User: The target is a bacterial NAD-dependent DNA ligase adenylation domain-containing protein.

Target sequence: MTLDSFFVETVDQDLKERIKRLRSIMLINSCIYYEMNENVITDHAWQAFADELADIQNKHPDHVKINWFDQYFEGWDGTSGYNLPLRDPWVYGKAEQILRYHKKEMQNAV

Starting antibody Fv, numbered sequentially along each chain: VH: QVQLQESGAELVRPGASVKLSCKASGYTSTFRHMNWVKQRPGQGLEWIGNIYASSDVTNYNQKFKDKATLTVDKSSNTAYIQLSSPTSEDSAVYYCTRLLRDISYWGQGTTLTVSA VL: DIQLTQSPALMSASPGEKVTMTCSASSSVTLFYWYQQKPRSSPKPWIYLAKNLASGVPARFSGSGSGTSYSLTISSMEAEDAATYYCQQTNKQPLTFGGGTKLELK

Co-folded model of the target and the binder:
């Protein structure tokens, strides 16, 4: 592996990891919003993440095959999380965990 | 309080290119996408297309692909629609609109009249 | 393209009557919206995601449906409800609207 090849591979991996993180944020917070009727992040914050994800995927179509909900984000425009797989066991479980922690933090802030 | 403020009414002659604007304010985001919608007098609503401000990626309804050009000025948060070779069929109200987490925001509309 | 067909195109109702209008899609959708438009005004968001009332929409309005069949209901007609109502889908580009239902006060 050349030094240049290592830097290119590292940049590619960082971008794919950012896409994976953003997709996870969209899935989890959409599940909290639609399935649990709760809000952990503001609508502004949700939309900022959605816009970033949609922009990255539009700019880098060669980085969107990451084996992480790929088909559900194909052509996704960032305007809604309603049609994402919100009942996927991993998504729902993480949403419950994060909502539980959030409610505990709200109680401690009182 | 998201606001979409569109440019004023336009009266143009057939064939005279026209550019309409939509300025977004009151909601901060690093990225914007904007939709454009046409409504002829007494008629329904037609989606023209959209644009992503940061990447300049555009998507057009095939019906308007050769009629409309969507652009954006990121520094002023302003979206534009340019209509090439306007005819009387292009006389309509043009709306800019955006969905933000399922909430729809609409400009007031710009009336374009293409004189015979 | 996903075609949305609204029915009826025109209807009228007296104050207090229950009003129901429909919108059918040529294929299944999930991102579905209703708009109210009065003369000389832009469309107003009315119902989002089939069933949720937009801000300021009176509780007498409701939305229902899924897949290819959607409806908007007014439990008791008020004079201010006279308007044209449009349905919209955003699942697939081109984004499409129904042809509208014009609701008049009888």
């Amino acid at each position: 592996m050349t030094l240049d090849s290592f830097f290119v591979e590292t940049v590619d991996q960082d971008l794919k990891e950012r896409i994976k993180r953003l997709r996870s944020i969209m899935l989890i917070n959409s599940c909290i919003y639609y399935e649990m009727n709760e809000n952990v992040i503001t609508d502004h914050a949700w939309q900022a993440f959605a816009d970033e994800l949609a922009d990255i995927q539009n700019k880098h179509p060669d980085h969107v095959k990451i084996n992480w909900f790929d088909q559900y984000f194909e052509g996704w425009d960032g305007t809604s999380g309603y049609n994402l797989p919100l009942r996927d066991p991993w998504v729902y479980g993480k949403a419950e965990q994060i909502l539980r922690y959030h409610k505990k933090e709200m109680q401690n802030a009182v | 309080q998201v606001q979409l403020q569109e440019s004023g009414a336009e009266l143009v002659r057939p064939g005279a290119s026209v550019k309409l604007s939509c300025k977004a304010s009151g909601y901060t985001s690093t990225f914007r996408h904007m939709n454009w919608v046409k409504q002829r007098p007494g008629q329904g609503l037609e989606w023209i297309g959209n644009i992503y401000a940061s990447s300049d990626v555009t998507n057009y309804n095939q019906k308007f692909k050769d009629k409309a050009t969507l652009t954006v000025d990121k520094s002023s948060n302003t979206a534009y629609i340019q209509l090439s070779s306007p005819t009387s069929e292009d006389s309509a109200v043009y709306y800019c609109t955006r969905l933000l987490r399922d909430i729809s925001y609409w400009g007031q509309g710009t009336t374009l009249t293409v004189s015979a | 393209d996903i075609q949305l067909t609204q029915s009826p195109a025109l209807m009228s109702a007296s104050p207090g009557e229950k009003v129901t209008m429909t919108c059918s899609a040529s294929s299944s959708v999930t991102l579905f919206y209703w708009y109210q438009q009065k003369p000389r005004s832009s469309p107003k968001p009315w119902i989002y995601l089939a069933k949720n009332l937009a801000s300021g929409v009176p509780a007498r309005f409701s939305g229902s449906g899924s897949g290819t069949s959607y409806s908007l209901t007014i439990s008791s007609m008020e004079a201010e409800d006279a308007a044209t109502y449009y349905c919209q889908q955003t699942n697939k580009q081109p984004l499409t609207f129904g042809g509208g239902t014009k609701l008049e006060l009888k």

Expert: All structures and changes in binding described here are computed predictions, not measurements.

User: What does heavy-chain D102->L do?

Expert: It is predicted to weaken binding. This CDR-H3 aspartate hydrogen-bonds to target Y34 and S80, while its backbone pairs with that of target T79. Leucine's side chain cannot hydrogen-bond, a likely reason for the loss, though the variant cannot be placed reliably on the target.

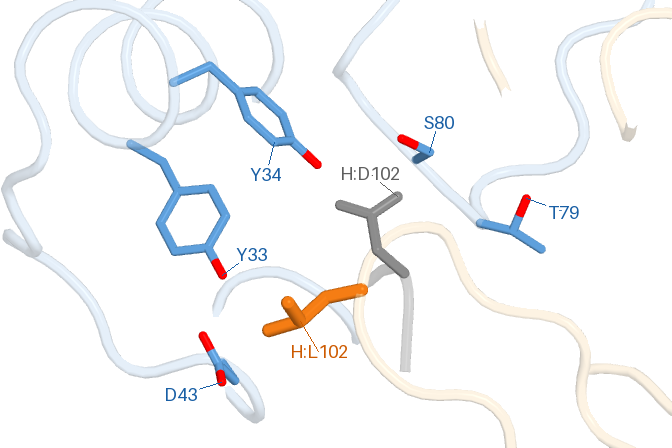
Heavy-chain D102->L is overlaid on the earlier pose, with the old side chain gray, the new one orange and target residues, including Y34, T79 and S80, blue. Dashes in these pictures mark polar contacts in a single prediction; only those that persist from model to model count as bonds in the text.

User: And its neighbor, heavy-chain R101->I?

Expert: It ranks about level, so the starting design remains the incumbent. The arginine forms a salt bridge with target D43, lies against Y33 and W46, and hydrogen-bonds to the N29 backbone. With isoleucine the antibody docks differently, bringing this position to target E35 and Y92. The tie therefore does not show that isoleucine suits the arginine's site.

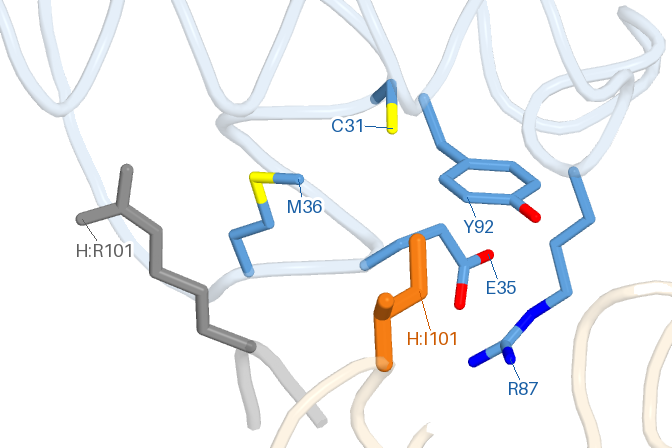
Heavy-chain R101->I appears near target E35 and Y92, with the old binder laid onto the new pose.

User: What about light-chain L95->R?

Expert: This mutation is predicted to strengthen binding, and the variant becomes the incumbent. The CDR-L3 leucine has no stable target contact, whereas arginine makes a salt bridge with target D77. Pairing a long, positive side chain with that carboxylate plausibly explains the gain. Elsewhere, heavy-chain R32, H33 and Y52 gain packing, while heavy-chain D102 loses its backbone bond to target T79.

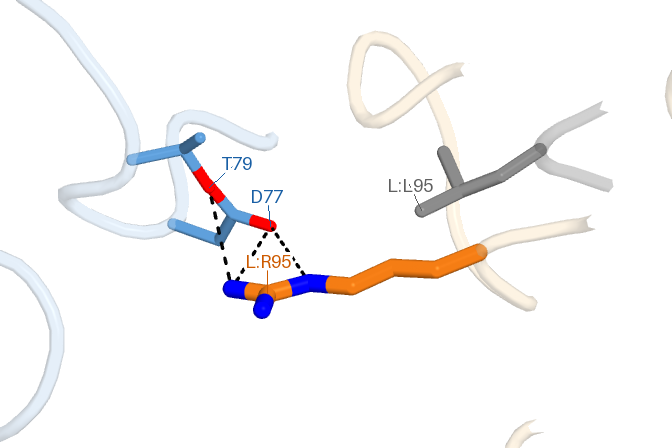
Light-chain L95->R is shown with target D77 and T79.

User: How do heavy-chain F31->K and light-chain Q93->K fare together?

Expert: The pair ranks higher, and both are carried forward. In CDR-H1, the lysine grazes target D51, where phenylalanine has no lasting contact. In CDR-L3, the other lysine rests against target D77, which glutamine only brushes. Extra positive charge may suit this acidic surface, but neither mutation can be credited alone.

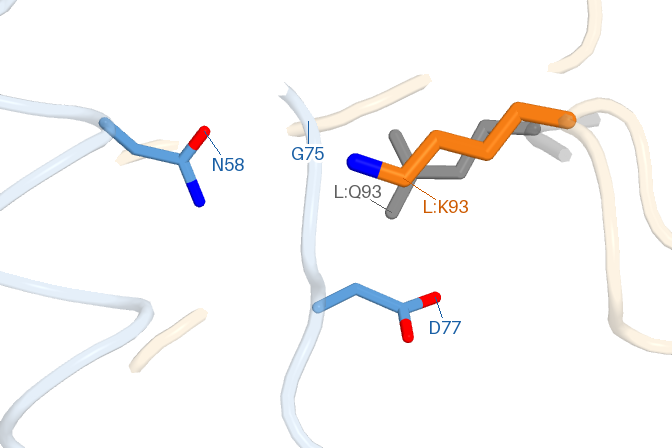
Light-chain Q93->K is shown with target N58, G75 and D77.

User: What happens with light-chain T30->M?

Expert: Predicted binding is essentially unchanged, so threonine stays. Methionine turns a glancing CDR-L1 contact with target Y82 and N83 into fuller packing, but that brings no evident benefit.

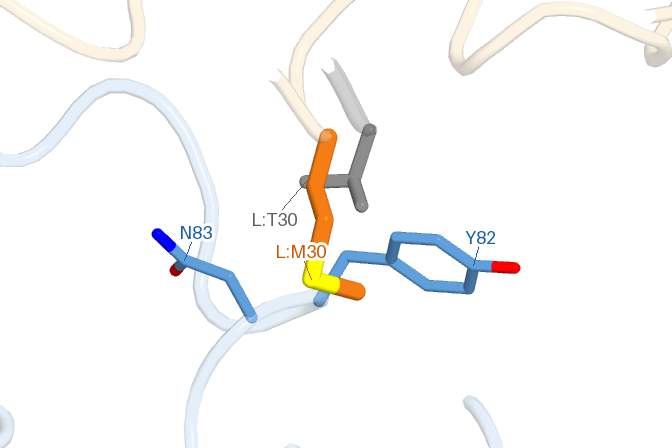
Light-chain T30->M appears beside target Y82 and N83.

User: And heavy-chain D102->T?

Expert: It is predicted to impair binding severely. The incumbent's aspartate still hydrogen-bonds to target Y34 and S80. Threonine is polar but uncharged and shorter in reach, so it may be unable to serve both partners. The variant has no trustworthy pose to confirm this.

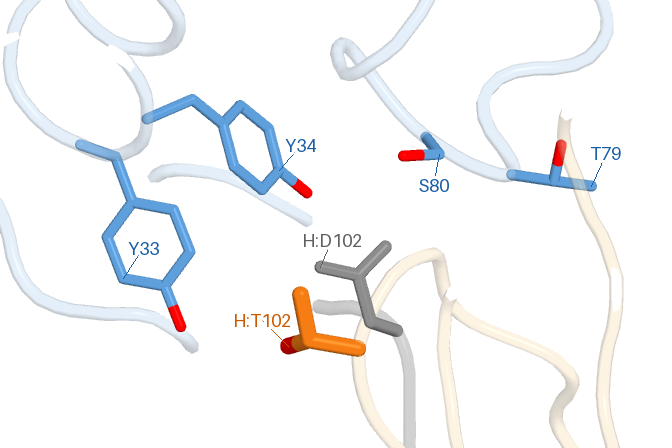
Heavy-chain D102->T is overlaid on the earlier pose near target Y34 and S80.

User: What does heavy-chain R32->K do?

Expert: It is predicted to be harmless but no help, and is not kept. The CDR-H1 arginine skims target H44, Q47, A48 and D51 along a helix. Lysine preserves the charge and hydrogen-bonds to the target H44 backbone, apparently an even trade.

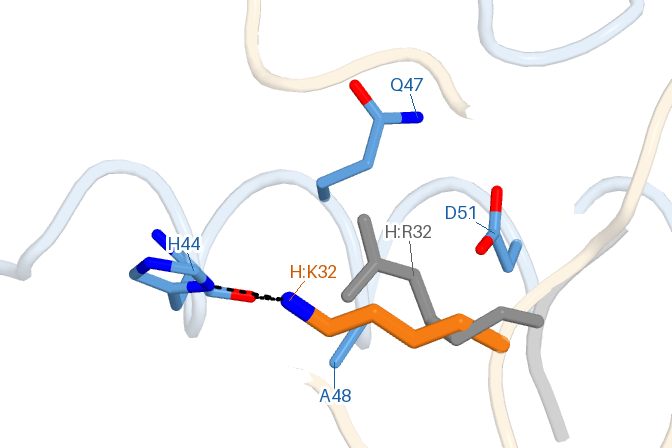
Heavy-chain R32->K is shown with target H44, Q47, A48 and D51.

User: How about heavy-chain N59->Q with light-chain L31->Y?

Expert: This variant underperforms the incumbent in silico by a wide margin. In CDR-H2, glutamine turns a faint contact with target N58 into a hydrogen bond. In CDR-L1, leucine lies against target S80, Y82 and N83; tyrosine adds bonds to the S80 and N83 backbones but gives up Y82. That lost packing may matter, though the contacts do not clearly explain so large a drop, and either mutation could be responsible.

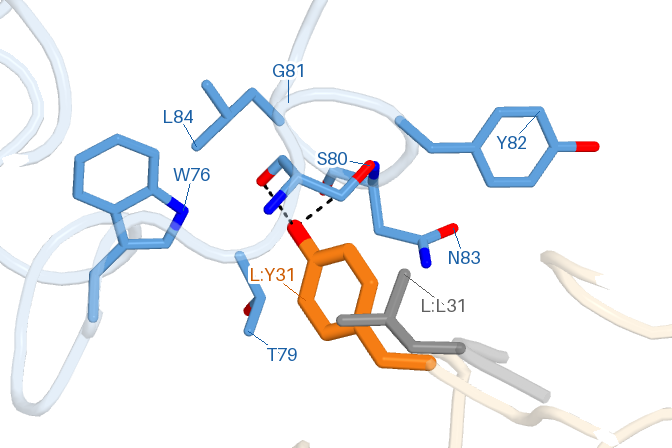
Light-chain L31->Y is shown among target residues including S80, Y82 and N83.

User: And heavy-chain H33->Y with heavy-chain S55->T?

Expert: Together they rank lower. The CDR-H1 histidine hydrogen-bonds to target D51, and the CDR-H2 serine to target D55. In the variant the pose shifts, leaving tyrosine against target D77 and threonine against target K59. Losing those bonds to the acidic helix may be the cost, but this comparison cannot separate the mutations.

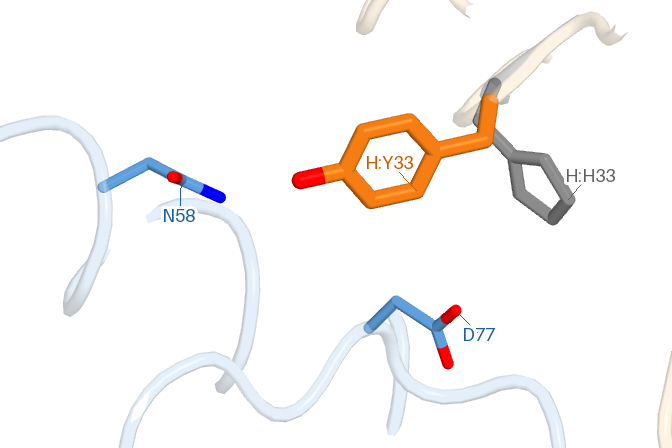
Heavy-chain H33->Y appears near target N58 and D77, with the old binder laid onto the new pose.

User: What about heavy-chain S29->F with light-chain R95->L?

Expert: The combination is predicted to be very harmful. The CDR-H1 serine has no consistent target contact, while the light-chain reversion removes the salt bridge to target D77. That bridge is the natural suspect, given arginine's earlier benefit, but the variant's placement is uncertain and phenylalanine may contribute.

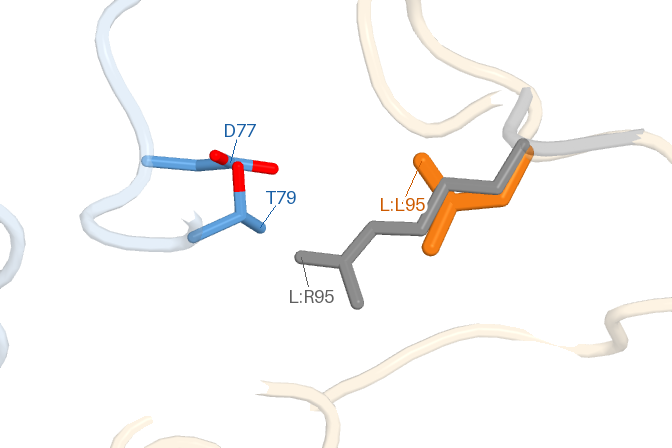
Light-chain R95->L is overlaid on the earlier pose beside target D77 and T79.

User: How does heavy-chain D102->L do alongside light-chain Y33->T?

Expert: It ranks far below the incumbent. The carboxylate that bonds to target Y34 and S80 is gone, as is a CDR-L1 tyrosine that lightly touches target S80. No reliable pose emerges. The result fits the earlier aspartate replacements, but the light-chain mutation's share is unknown.

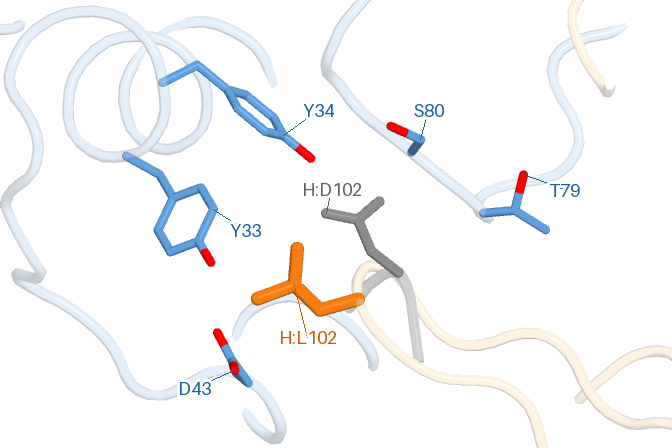
Heavy-chain D102->L is shown with target Y33, Y34, D43, T79 and S80.

User: And heavy-chain D102->H?

Expert: Binding is predicted to weaken sharply. Histidine packs against and hydrogen-bonds to target Y33, replacing the aspartate's bonds to target Y34 and S80. This suggests that the particular partners matter, and that a nearby hydrogen bond is no substitute.

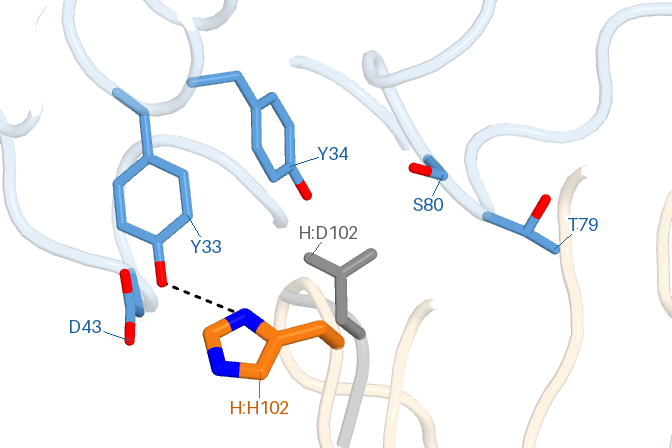
Heavy-chain D102->H appears with target Y33, Y34 and S80.

User: What happens with heavy-chain R32->H and heavy-chain L99->Q?

Expert: The ranking hardly moves, and the incumbent stays. Histidine, like the arginine, makes only marginal contact, now with target D51 alone. In CDR-H3, glutamine exchanges leucine's packing against target T79 for a hydrogen bond to its backbone. Both positions seem tolerant, although opposing effects could cancel.

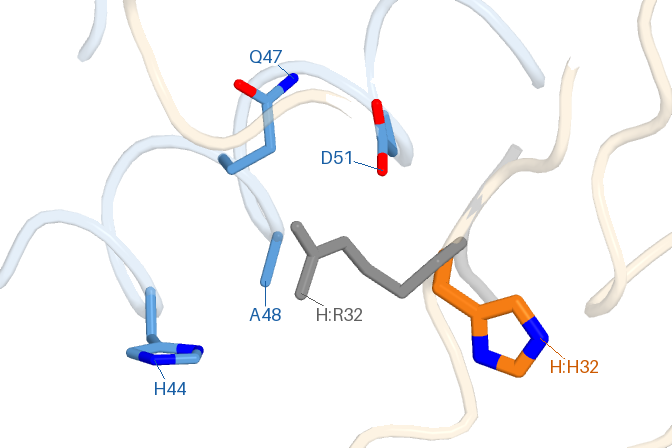
Heavy-chain R32->H is shown with target H44, Q47, A48 and D51.

User: What does light-chain L31->P do?

Expert: It is predicted to impair binding. Leucine covers target S80, Y82 and N83, while proline retains only S80. Reduced coverage of this target loop is a likely cause, and proline may also constrain the CDR-L1 backbone unfavorably.

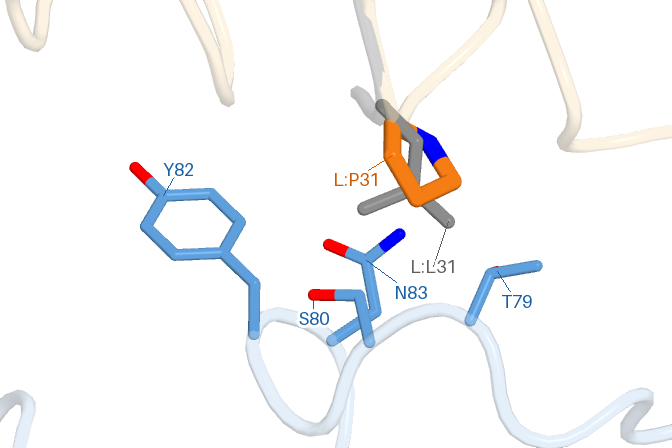
Light-chain L31->P appears beside target S80, Y82 and N83.

User: And heavy-chain H33->Y by itself?

Expert: It outperforms the incumbent in silico and replaces it. Tyrosine loses histidine's side-chain hydrogen bond to target D51 but keeps the backbone bond and packing there. It also reaches target A54 and D55, hydrogen-bonding to the D55 backbone, so the larger ring seems to cover the helix better. The earlier paired variant differs only by heavy-chain S55->T, which implicates threonine in that loss, at least alongside this tyrosine.

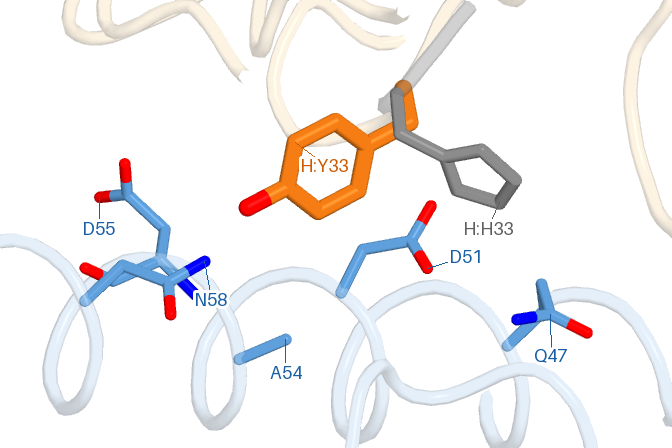
Heavy-chain H33->Y is shown with target D51, A54 and D55.

User: Which design is best overall?

Expert: The one combining heavy-chain F31->K and H33->Y with light-chain Q93->K and L95->R. It ranks far higher than the start, and its interface is predicted with confidence.

Final sequence: VH: QVQLQESGAELVRPGASVKLSCKASGYTSTKRYMNWVKQRPGQGLEWIGNIYASSDVTNYNQKFKDKATLTVDKSSNTAYIQLSSPTSEDSAVYYCTRLLRDISYWGQGTTLTVSA VL: DIQLTQSPALMSASPGEKVTMTCSASSSVTLFYWYQQKPRSSPKPWIYLAKNLASGVPARFSGSGSGTSYSLTISSMEAEDAATYYCQQTNKKPRTFGGGTKLELK

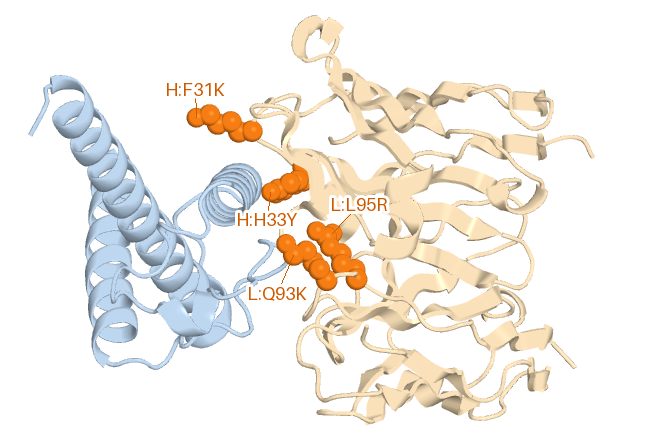
The whole final complex shows the target in pale blue and the binder in pale orange, with side chains that differ from the start as orange spheres.

User: What does this target want from a binder?

Expert: The predictions favor positive charge facing its acidic residues, most clearly light-chain R95 against target D77. Lysines at heavy-chain 31 and light-chain 93 are supported only as a pair. Along the target helix bearing D51 and D55, they favor tyrosine at heavy-chain 33, with a small, hydrogen-bonding serine kept at heavy-chain 55.

In CDR-H3, they favor aspartate at heavy-chain 102, bonding to target Y34 and S80; leucine, threonine and histidine all rank lower. Heavy-chain R101 pairs with target D43 and appears to help set the pose, although isoleucine ties in another orientation. Against target S80, Y82 and N83, the preference is for a hydrophobic leucine at light-chain 31.

The predictions argue against removing the heavy-chain 102 carboxylate or the light-chain 95 salt bridge, placing proline at light-chain 31, or combining light-chain L31->Y with heavy-chain N59->Q. Added contacts alone, as at light-chain 30 and heavy-chain 32, need not improve predicted binding.